Client: The target is small ubiquitin-related modifier from Solanum: MSENRSPVDETTTIEIHVQSQDGSIIIFNVSPDTIIKKIFMIYCKKKQMDYKTVRFLFDGKRASPTKTIDEIGLKNGDQIVVVLHQDGGGFTN

The starting antibody Fv is: VH: QVQLVQSGAEVKKPGASVKVSCKASGYTFTSDVMNWVRQAPGQGLEWMGEIYVGYNITYYDEKFQGRVTMTRDTSISTAYMELSRLRSDDTAVYYCARDSWESNTPNDYWGQGTTVTVSS VL: DIQMTQSPSFLSASVGDRVTITCRASQSVTNLLAWYQQKPEKAPKRLIYKASNLESGVPSRFSGSGSGTEFTLTISSLQPEDFATYYCQQSGSYPYTFGQGTKLEIK

Computed backbone of the complex, before any changes:
Amino acid sequence: MSENRSPVDETTTIEIHVQSQDGSIIIFNVSPDTIIKKIFMIYCKKKQMDYKTVRFLFDGKRASPTKTIDEIGLKNGDQIVVVLHQDGGGFTN
Amino acid sequence: QVQLVQSGAEVKKPGASVKVSCKASGYTFTSDVMNWVRQAPGQGLEWMGEIYVGYNITYYDEKFQGRVTMTRDTSISTAYMELSRLRSDDTAVYYCARDSWESNTPNDYWGQGTTVTVSS
Amino acid sequence: DIQMTQSPSFLSASVGDRVTITCRASQSVTNLLAWYQQKPEKAPKRLIYKASNLESGVPSRFSGSGSGTEFTLTISSLQPEDFATYYCQQSGSYPYTFGQGTKLEIK
Repeated sequence: MSENRSPVDETTTIEIHVQSQDGSIIIFNVSPDTIIKKIFMIYCKKKQMDYKTVRFLFDGKRASPTKTIDEIGLKNGDQIVVVLHQDGGGFTN
Repeated sequence: QVQLVQSGAEVKKPGASVKVSCKASGYTFTSDVMNWVRQAPGQGLEWMGEIYVGYNITYYDEKFQGRVTMTRDTSISTAYMELSRLRSDDTAVYYCARDSWESNTPNDYWGQGTTVTVSS
Repeated sequence: DIQMTQSPSFLSASVGDRVTITCRASQSVTNLLAWYQQKPEKAPKRLIYKASNLESGVPSRFSGSGSGTEFTLTISSLQPEDFATYYCQQSGSYPYTFGQGTKLEIK
């Protein structure tokens, strides 16, 4: 069998909107098989935040960091909202 | 030691697309970020966006969202930038530039540039 | 978008002079500011990252300072090979905007 010549990274991407506490939105382009924690790690690095100090919500519920975009059910143009970890259970104290 | 070698000059007509390649060597391609920056003749530098190579996640400046696509082929350590629906004001030198993930600052090493001329 | 304003736009100076170029951000970028040198028909070369860290191989006459919204690049004793255009760039917030550039001419 001849070698596969298809480009690895020619798959369809979708827009995931990440809304910050200040209301601003960062739009990332990702493939549906991306593990969502990768987006969270990029966001935290860009915002100079510790991942443990924030939560990422989809549809009001914490998006599980180990799932892919598809597994969470995110579609093109869907929004993740970033919120601070709640007091009393966080590391802010 | 780090080298970024870009594809050759392109001449395009308005409405066409161009795809510029950037072959990386001397570092672990998948560990870092590739930026794309352009410079119109006689003008300053304009940041276009970036690709997190190992994650295959991109961010584009709003000016280019919908016209630009940044991709990579990790088997040949090559990043690509494709700009569609070209117009005369897209005439520029296009650069790839690397950012190491750890530095959290862009553009520590640059490709030689690729001249794209858009004319009727 | 964070706007980056360099001053001056043009600077003419003599070999041996101390030269200072200023970059102002429209809002804080913390220390996430880089300086680049670009010679005619060449790719830019990064000189300084995170406001004050000198790149390996860059002569020690170059230094950077500042944080927040106000940054400077200083060349302590200008050399003939320093003829170039200088750019600042912030990476504190997307999109990573550049200043408009400062063209340094050697008298």

Consultant: Every structure and binding effect discussed here is a computational prediction, not a measurement.

Client: Numbering each chain sequentially, what does heavy-chain E50D/N56T/W101L do?

Consultant: Predicted affinity is far lower. Originally, heavy-chain Glu50 forms a salt bridge with target Lys46, Trp101 lies against target Ile42 and Lys45, and Asn56 grazes target Asn29. The mutant cannot be placed reliably. Shorter side chains may fail to reach their partners, but no single mutation can be blamed.

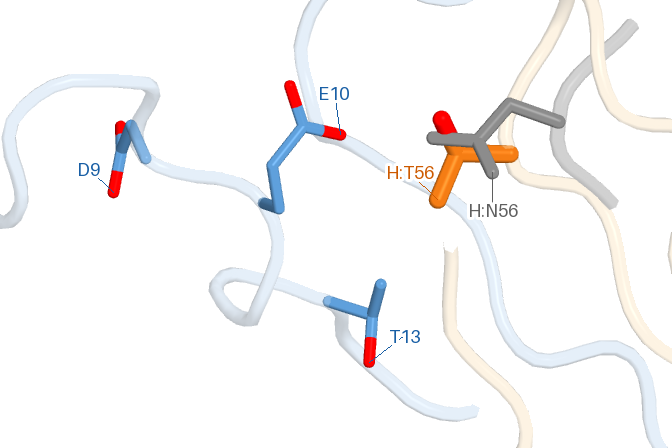
Heavy-chain N56T near target Asp9, Glu10 and Thr13, with the old side chain gray, the new orange and target residues blue. Throughout, dashed lines are the polar contacts of just the one model drawn; the text goes by what most predictions agree on, which may be fewer bonds.

Client: What about heavy-chain I57Q/T58N/N104Y?

Consultant: Computed binding goes down sharply, leaving no dependable structure. Heavy-chain Ile57 normally nestles among target Phe28, Val30, Thr34, Lys38, Ile39 and Ile42, a largely hydrophobic patch that probably suits glutamine poorly. Hydrogen bonds from heavy-chain Thr58 to target Asn29 and heavy-chain Asn104 to target Lys45 are also at stake.

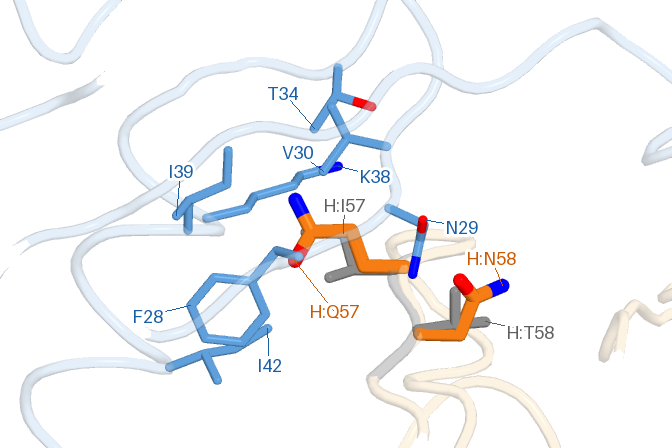
Heavy-chain I57Q/T58N overlaid on the earlier pose, with target Phe28, Asn29, Val30 and Ile42.

Client: And heavy-chain I57L/W101R?

Consultant: The calculation strongly disfavors it and settles on no clear arrangement. Leucine stays hydrophobic but branches differently from isoleucine, while arginine brings positive charge toward target Lys45. Either could be responsible.

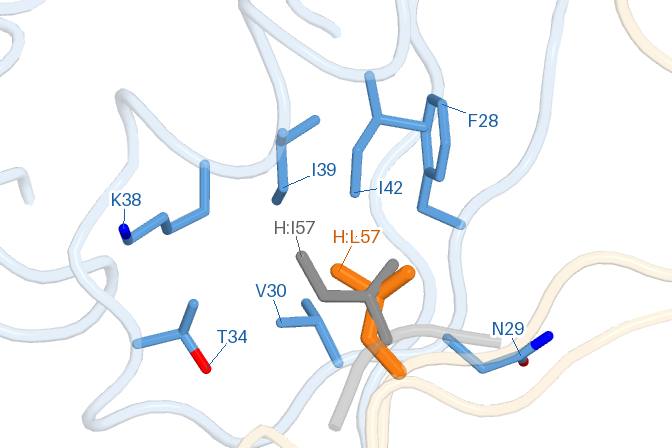
Heavy-chain I57L among target Phe28, Val30, Ile39 and Ile42.

Client: How does light-chain T30N fare?

Consultant: Predicted affinity is about the same. This CDR-L1 position loses its hydrogen bond to target Gln48, which therefore seems dispensable. The starting sequence remains the working design.

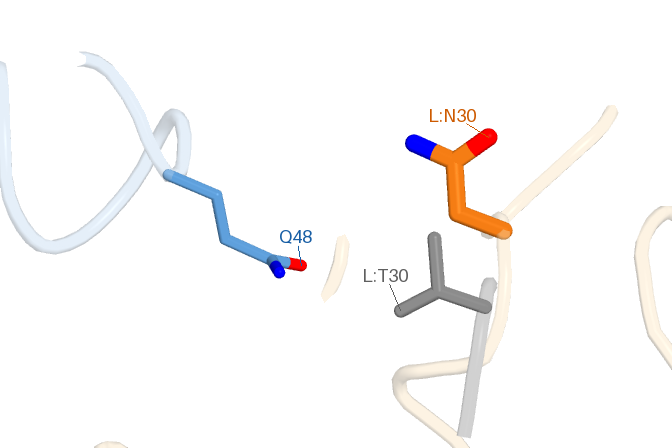
Light-chain T30N beside target Gln48.

Client: What about heavy-chain Y52S with light-chain L32G/Y94R?

Consultant: That is expected to reduce affinity greatly. Heavy-chain Tyr52 and light-chain Tyr94 both rest against target Lys46, and light-chain Leu32 meets target Gln48. Without a trustworthy mutant structure, lost packing and repulsion between arginine and lysine are only plausible causes.

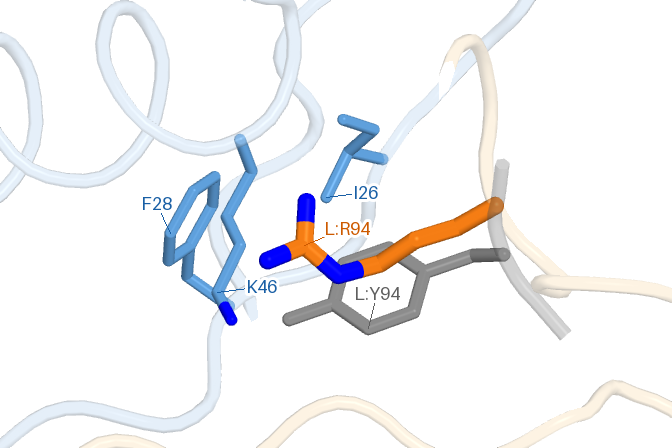
Light-chain Y94R with target Ile26, Phe28 and Lys46.

Client: And heavy-chain Y55W/T58S?

Consultant: Computed binding goes up, making this the working design. In CDR-H2, Trp55 keeps tyrosine's contacts with target Lys38 and Ile42 and adds Met41. Heavy-chain Ser58 retains the backbone hydrogen bonds with target Asn29, though a side-chain bond goes, as does heavy-chain Tyr52's packing against target Lys46. The broader ring may help, but the two mutations arrive together.

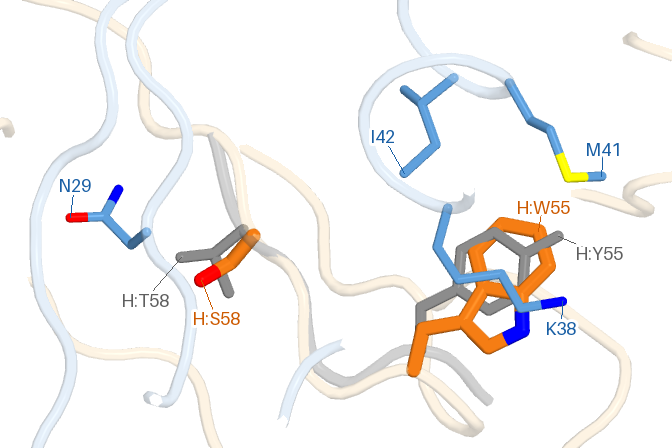
Heavy-chain Y55W/T58S with target Asn29, Lys38, Met41 and Ile42.

Client: What does heavy-chain W101Q do from there?

Consultant: Predicted affinity is lower. In CDR-H3, tryptophan covers target Ile42 and Lys45, whereas glutamine makes no lasting contact. Packing against target Met41 and Ile39 also disappears, and new contacts elsewhere apparently do not compensate.

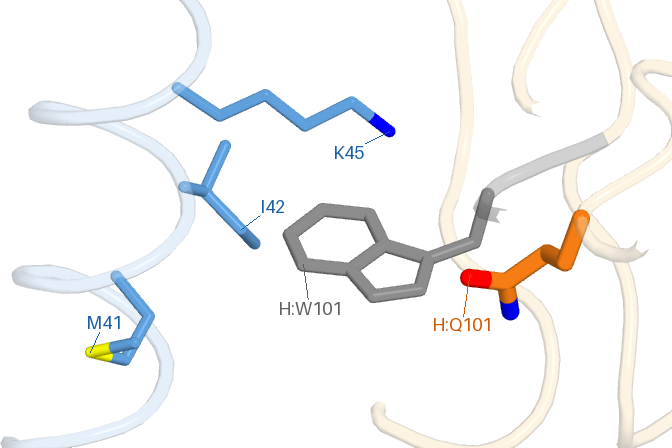
Heavy-chain W101Q with target Met41, Ile42 and Lys45.

Client: And the combination, heavy-chain S58T/W101Q?

Consultant: Computed binding falls far below the working design's. Heavy-chain Thr58 regains its side-chain hydrogen bond to target Asn29, but Gln101 only brushes target Lys45, and heavy-chain Ile57 loses target Lys38 and Ile39. The larger drop than with W101Q alone suggests serine suits position 58 better here.

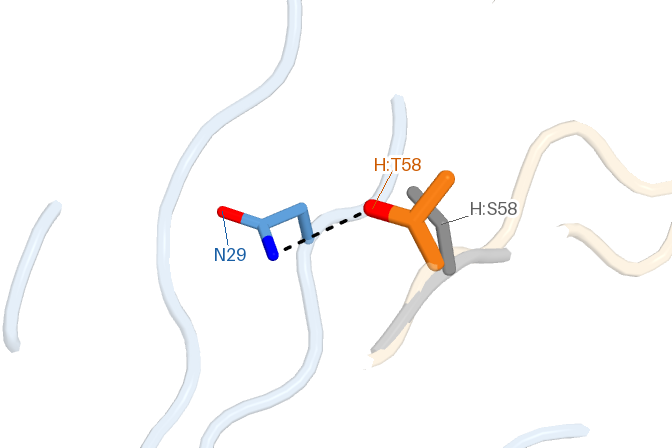
Heavy-chain S58T beside target Asn29.

Client: What happens with heavy-chain Y52N?

Consultant: Computed binding is essentially unchanged, and the mutation is not kept. Asparagine still touches target Ile42 but lacks tyrosine's hydrogen bond to target Lys46, so neither that bond nor the ring looks essential.

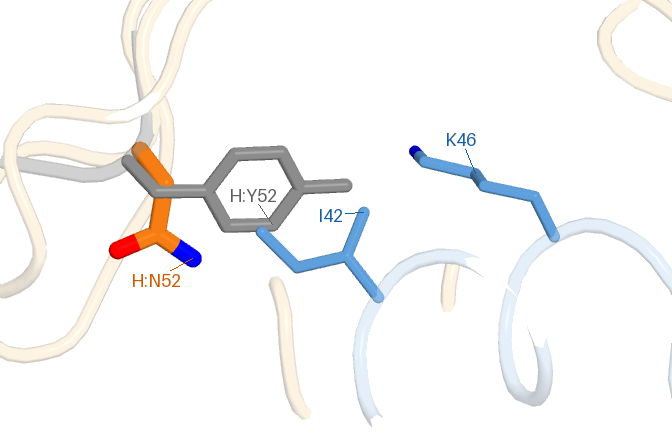
Heavy-chain Y52N with target Ile42 and Lys46.

Client: And heavy-chain Y52I/E102V?

Consultant: This design is strongly disfavored. Heavy-chain Ile52 keeps target Ile42 and loses the Lys46 bond, but so does the tolerated asparagine. Isoleucine's branched shape, or removal of glutamate's negative charge near target Lys45, may matter instead. Heavy-chain Trp55 and Ile57 also lose target Met41 and Ile39, respectively.

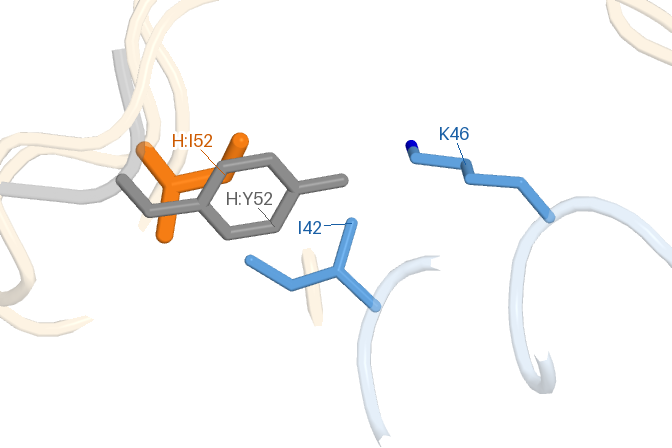
Heavy-chain Y52I with target Ile42 and Lys46.

Client: How about heavy-chain N104W with light-chain Y94D?

Consultant: Predicted affinity holds level, so the working design stays. The tryptophan reaches target Lys46 as well as Lys45, and the aspartate trades packing against target Ile26 for a salt bridge to Lys46. Heavy-chain Ile57 loses target Ile39. Gains and losses may cancel.

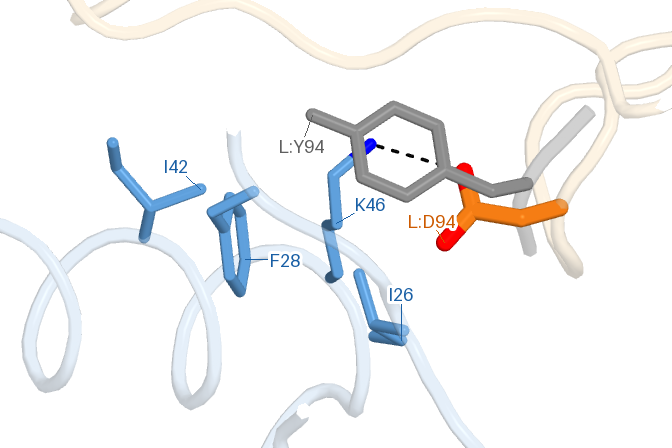
Light-chain Y94D with target Ile26, Phe28, Ile42 and Lys46.

Client: What does heavy-chain S100F do?

Consultant: It is expected to reduce affinity. Neither residue steadily touches the target, and heavy-chain Asn104 even gains a hydrogen bond to target Lys46, so the contacts do not explain this.

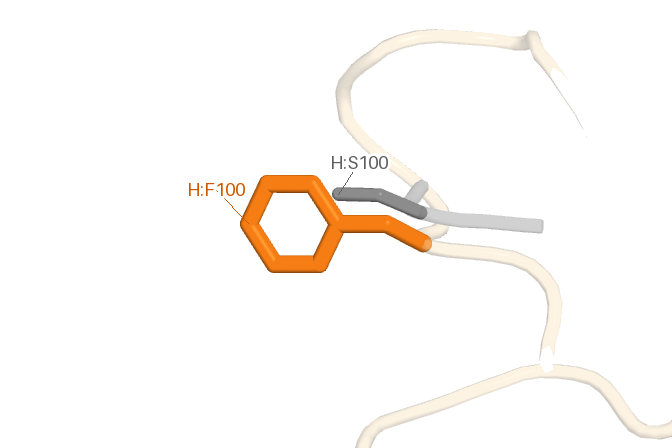
Heavy-chain S100F, with no target residue close enough to draw.

Client: And heavy-chain I57N with light-chain L32I?

Consultant: Predicted affinity is much lower, with no reliable docking. Light-chain Leu32 only skims target Gln48 by now, so suspicion falls on placing polar asparagine in the hydrophobic patch, although that mutation is not isolated.

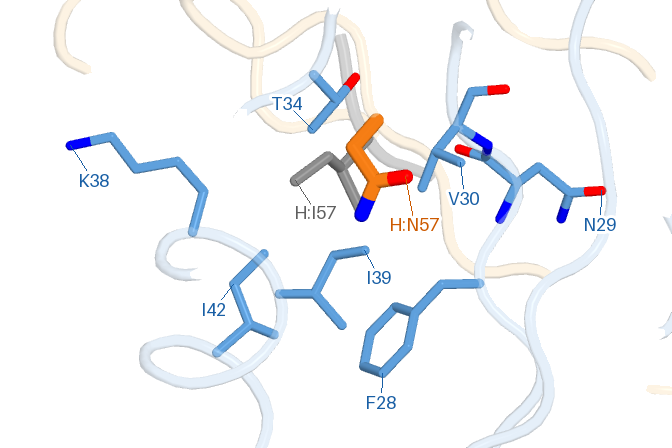
Heavy-chain I57N overlaid on the earlier pose, with target Phe28, Val30, Ile39 and Ile42.

Client: What about heavy-chain N107L?

Consultant: It is expected to enhance affinity and joins the working design. Neither side chain has a steady target contact. An effect on CDR-H3's shape is conceivable, but the contacts offer no explanation.

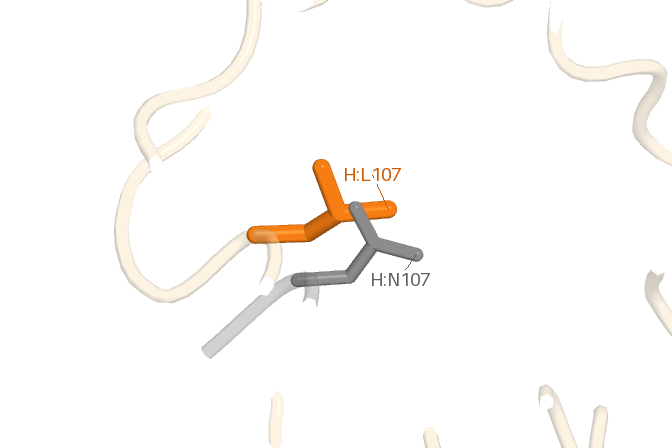
Heavy-chain N107L, with no target residue within drawing range.

Client: And heavy-chain Y59G/W101Q with light-chain S93G?

Consultant: The calculation favors it, and all three carry forward. Heavy-chain Gly59 gives up packing against target Ile26, and Gln101 abandons target Met41, Ile42 and Lys45. Light-chain Gly93 newly grazes target Lys46. Heavy-chain Gln65 gains target Ile27, Asn104 swaps packing for a hydrogen bond to target Lys45, and Ile57 loses target Lys38 and Ile39. Since W101Q alone is disfavored earlier, the glycines or heavy-chain Leu107 may change how the loops settle; contacts alone do not account for the gain.

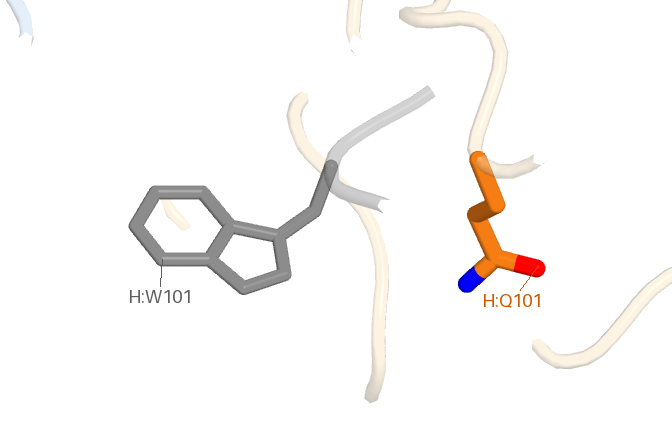
Heavy-chain W101Q, with the old binder overlaid on the new pose and no target residue near enough to draw.

Client: How does heavy-chain Y52W/S58R/G59D fare?

Consultant: Computed binding drops steeply, and no credible complex emerges. Beforehand, heavy-chain Tyr52 meets target Ile42 and Lys46, Ser58 pairs with target Asn29's backbone, and Gly59 lightly touches target Ile27 and Asn29. Enlarging all three may crowd CDR-H2.

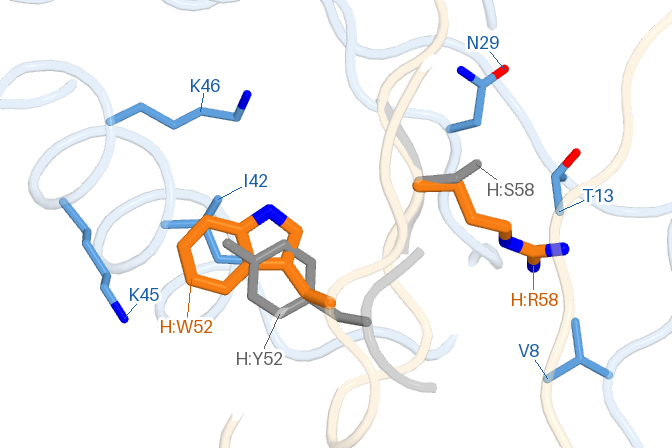
Heavy-chain Y52W/S58R with target Asn29, Ile42, Lys45 and Lys46.

Client: What about light-chain P95K?

Consultant: Predicted affinity is lower. Neither residue holds a target contact, but neighboring light-chain Tyr96 loses its hydrogen bond to target Lys46. New bonds form from light-chain Tyr94 to that lysine and from heavy-chain Gln101 to target Lys45, apparently without compensating. Proline may keep CDR-L3 in shape.

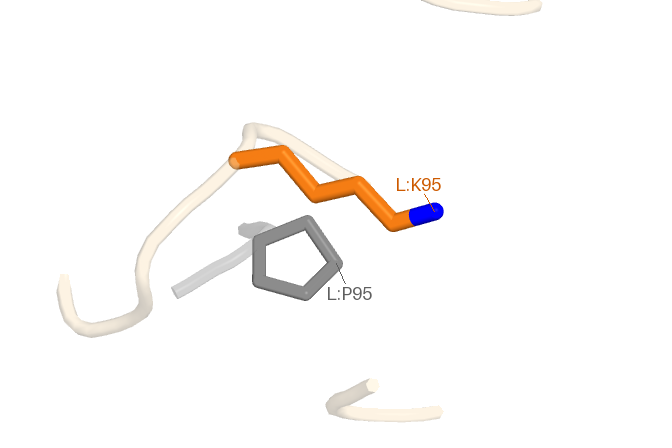
Light-chain P95K, with no target residue close enough to show.

Client: And heavy-chain D32S/T105Y/L107N?

Consultant: The calculation heavily disfavors it. None of these positions steadily contacts the target before or after, though heavy-chain Asn104 loses its bond to target Lys45. Undoing the favorable N107L probably contributes.

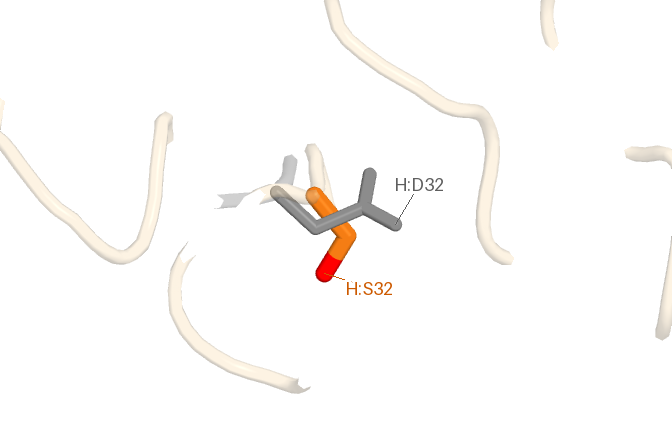
Heavy-chain D32S, with no target residue in drawing range.

Client: Which design is best overall?

Consultant: The one with heavy-chain Y55W/T58S/Y59G/W101Q/N107L and light-chain S93G, whose predicted affinity is far higher than the starting design's. Its interface is confidently modelled, and its sequence is: VH: QVQLVQSGAEVKKPGASVKVSCKASGYTFTSDVMNWVRQAPGQGLEWMGEIYVGWNISGYDEKFQGRVTMTRDTSISTAYMELSRLRSDDTAVYYCARDSQESNTPLDYWGQGTTVTVSS VL: DIQMTQSPSFLSASVGDRVTITCRASQSVTNLLAWYQQKPEKAPKRLIYKASNLESGVPSRFSGSGSGTEFTLTISSLQPEDFATYYCQQSGGYPYTFGQGTKLEIK

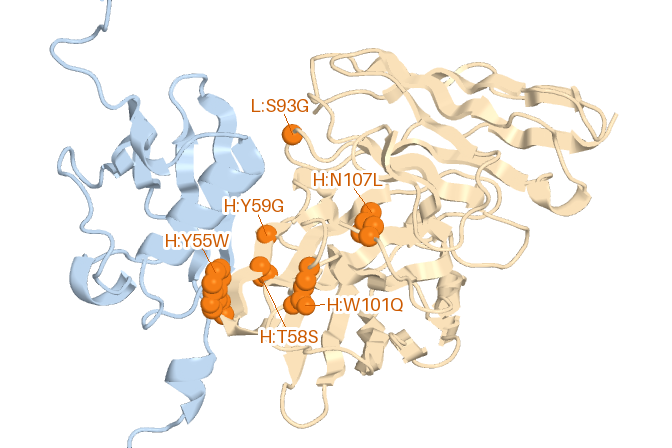
The final complex, with the target pale blue, the binder pale orange and side chains that differ from the start as orange spheres.

Client: What does this target want from a binder?

Consultant: The predictions favor a hydrophobic CDR-H2 surface: heavy-chain Ile57 against target Phe28, Val30, Thr34 and Ile42, and a large aromatic at heavy-chain 55 over target Lys38 and Ile42. A small residue at heavy-chain 58 pairs backbones with target Asn29, while heavy-chain framework Tyr60 and Gln65 extend the interface over target Asn29, Ile27 and Glu15. Target Lys46 is met by acidic heavy-chain Glu50 and by tyrosines at heavy-chain 52 and light-chain 94 and 96, though 52 and 94 tolerate some substitutions. Heavy-chain Asn104 supplies a polar partner for target Lys45.

Away from direct contact, the calculation prefers heavy-chain Leu107 and Ser100 and light-chain Pro95. Whether heavy-chain Trp101 can go appears to depend on the accompanying mutations. The predictions argue against replacing heavy-chain Ile57, enlarging several CDR-H2 residues at once or stripping away the partners of target Lys46, although those warnings rest on combined mutations.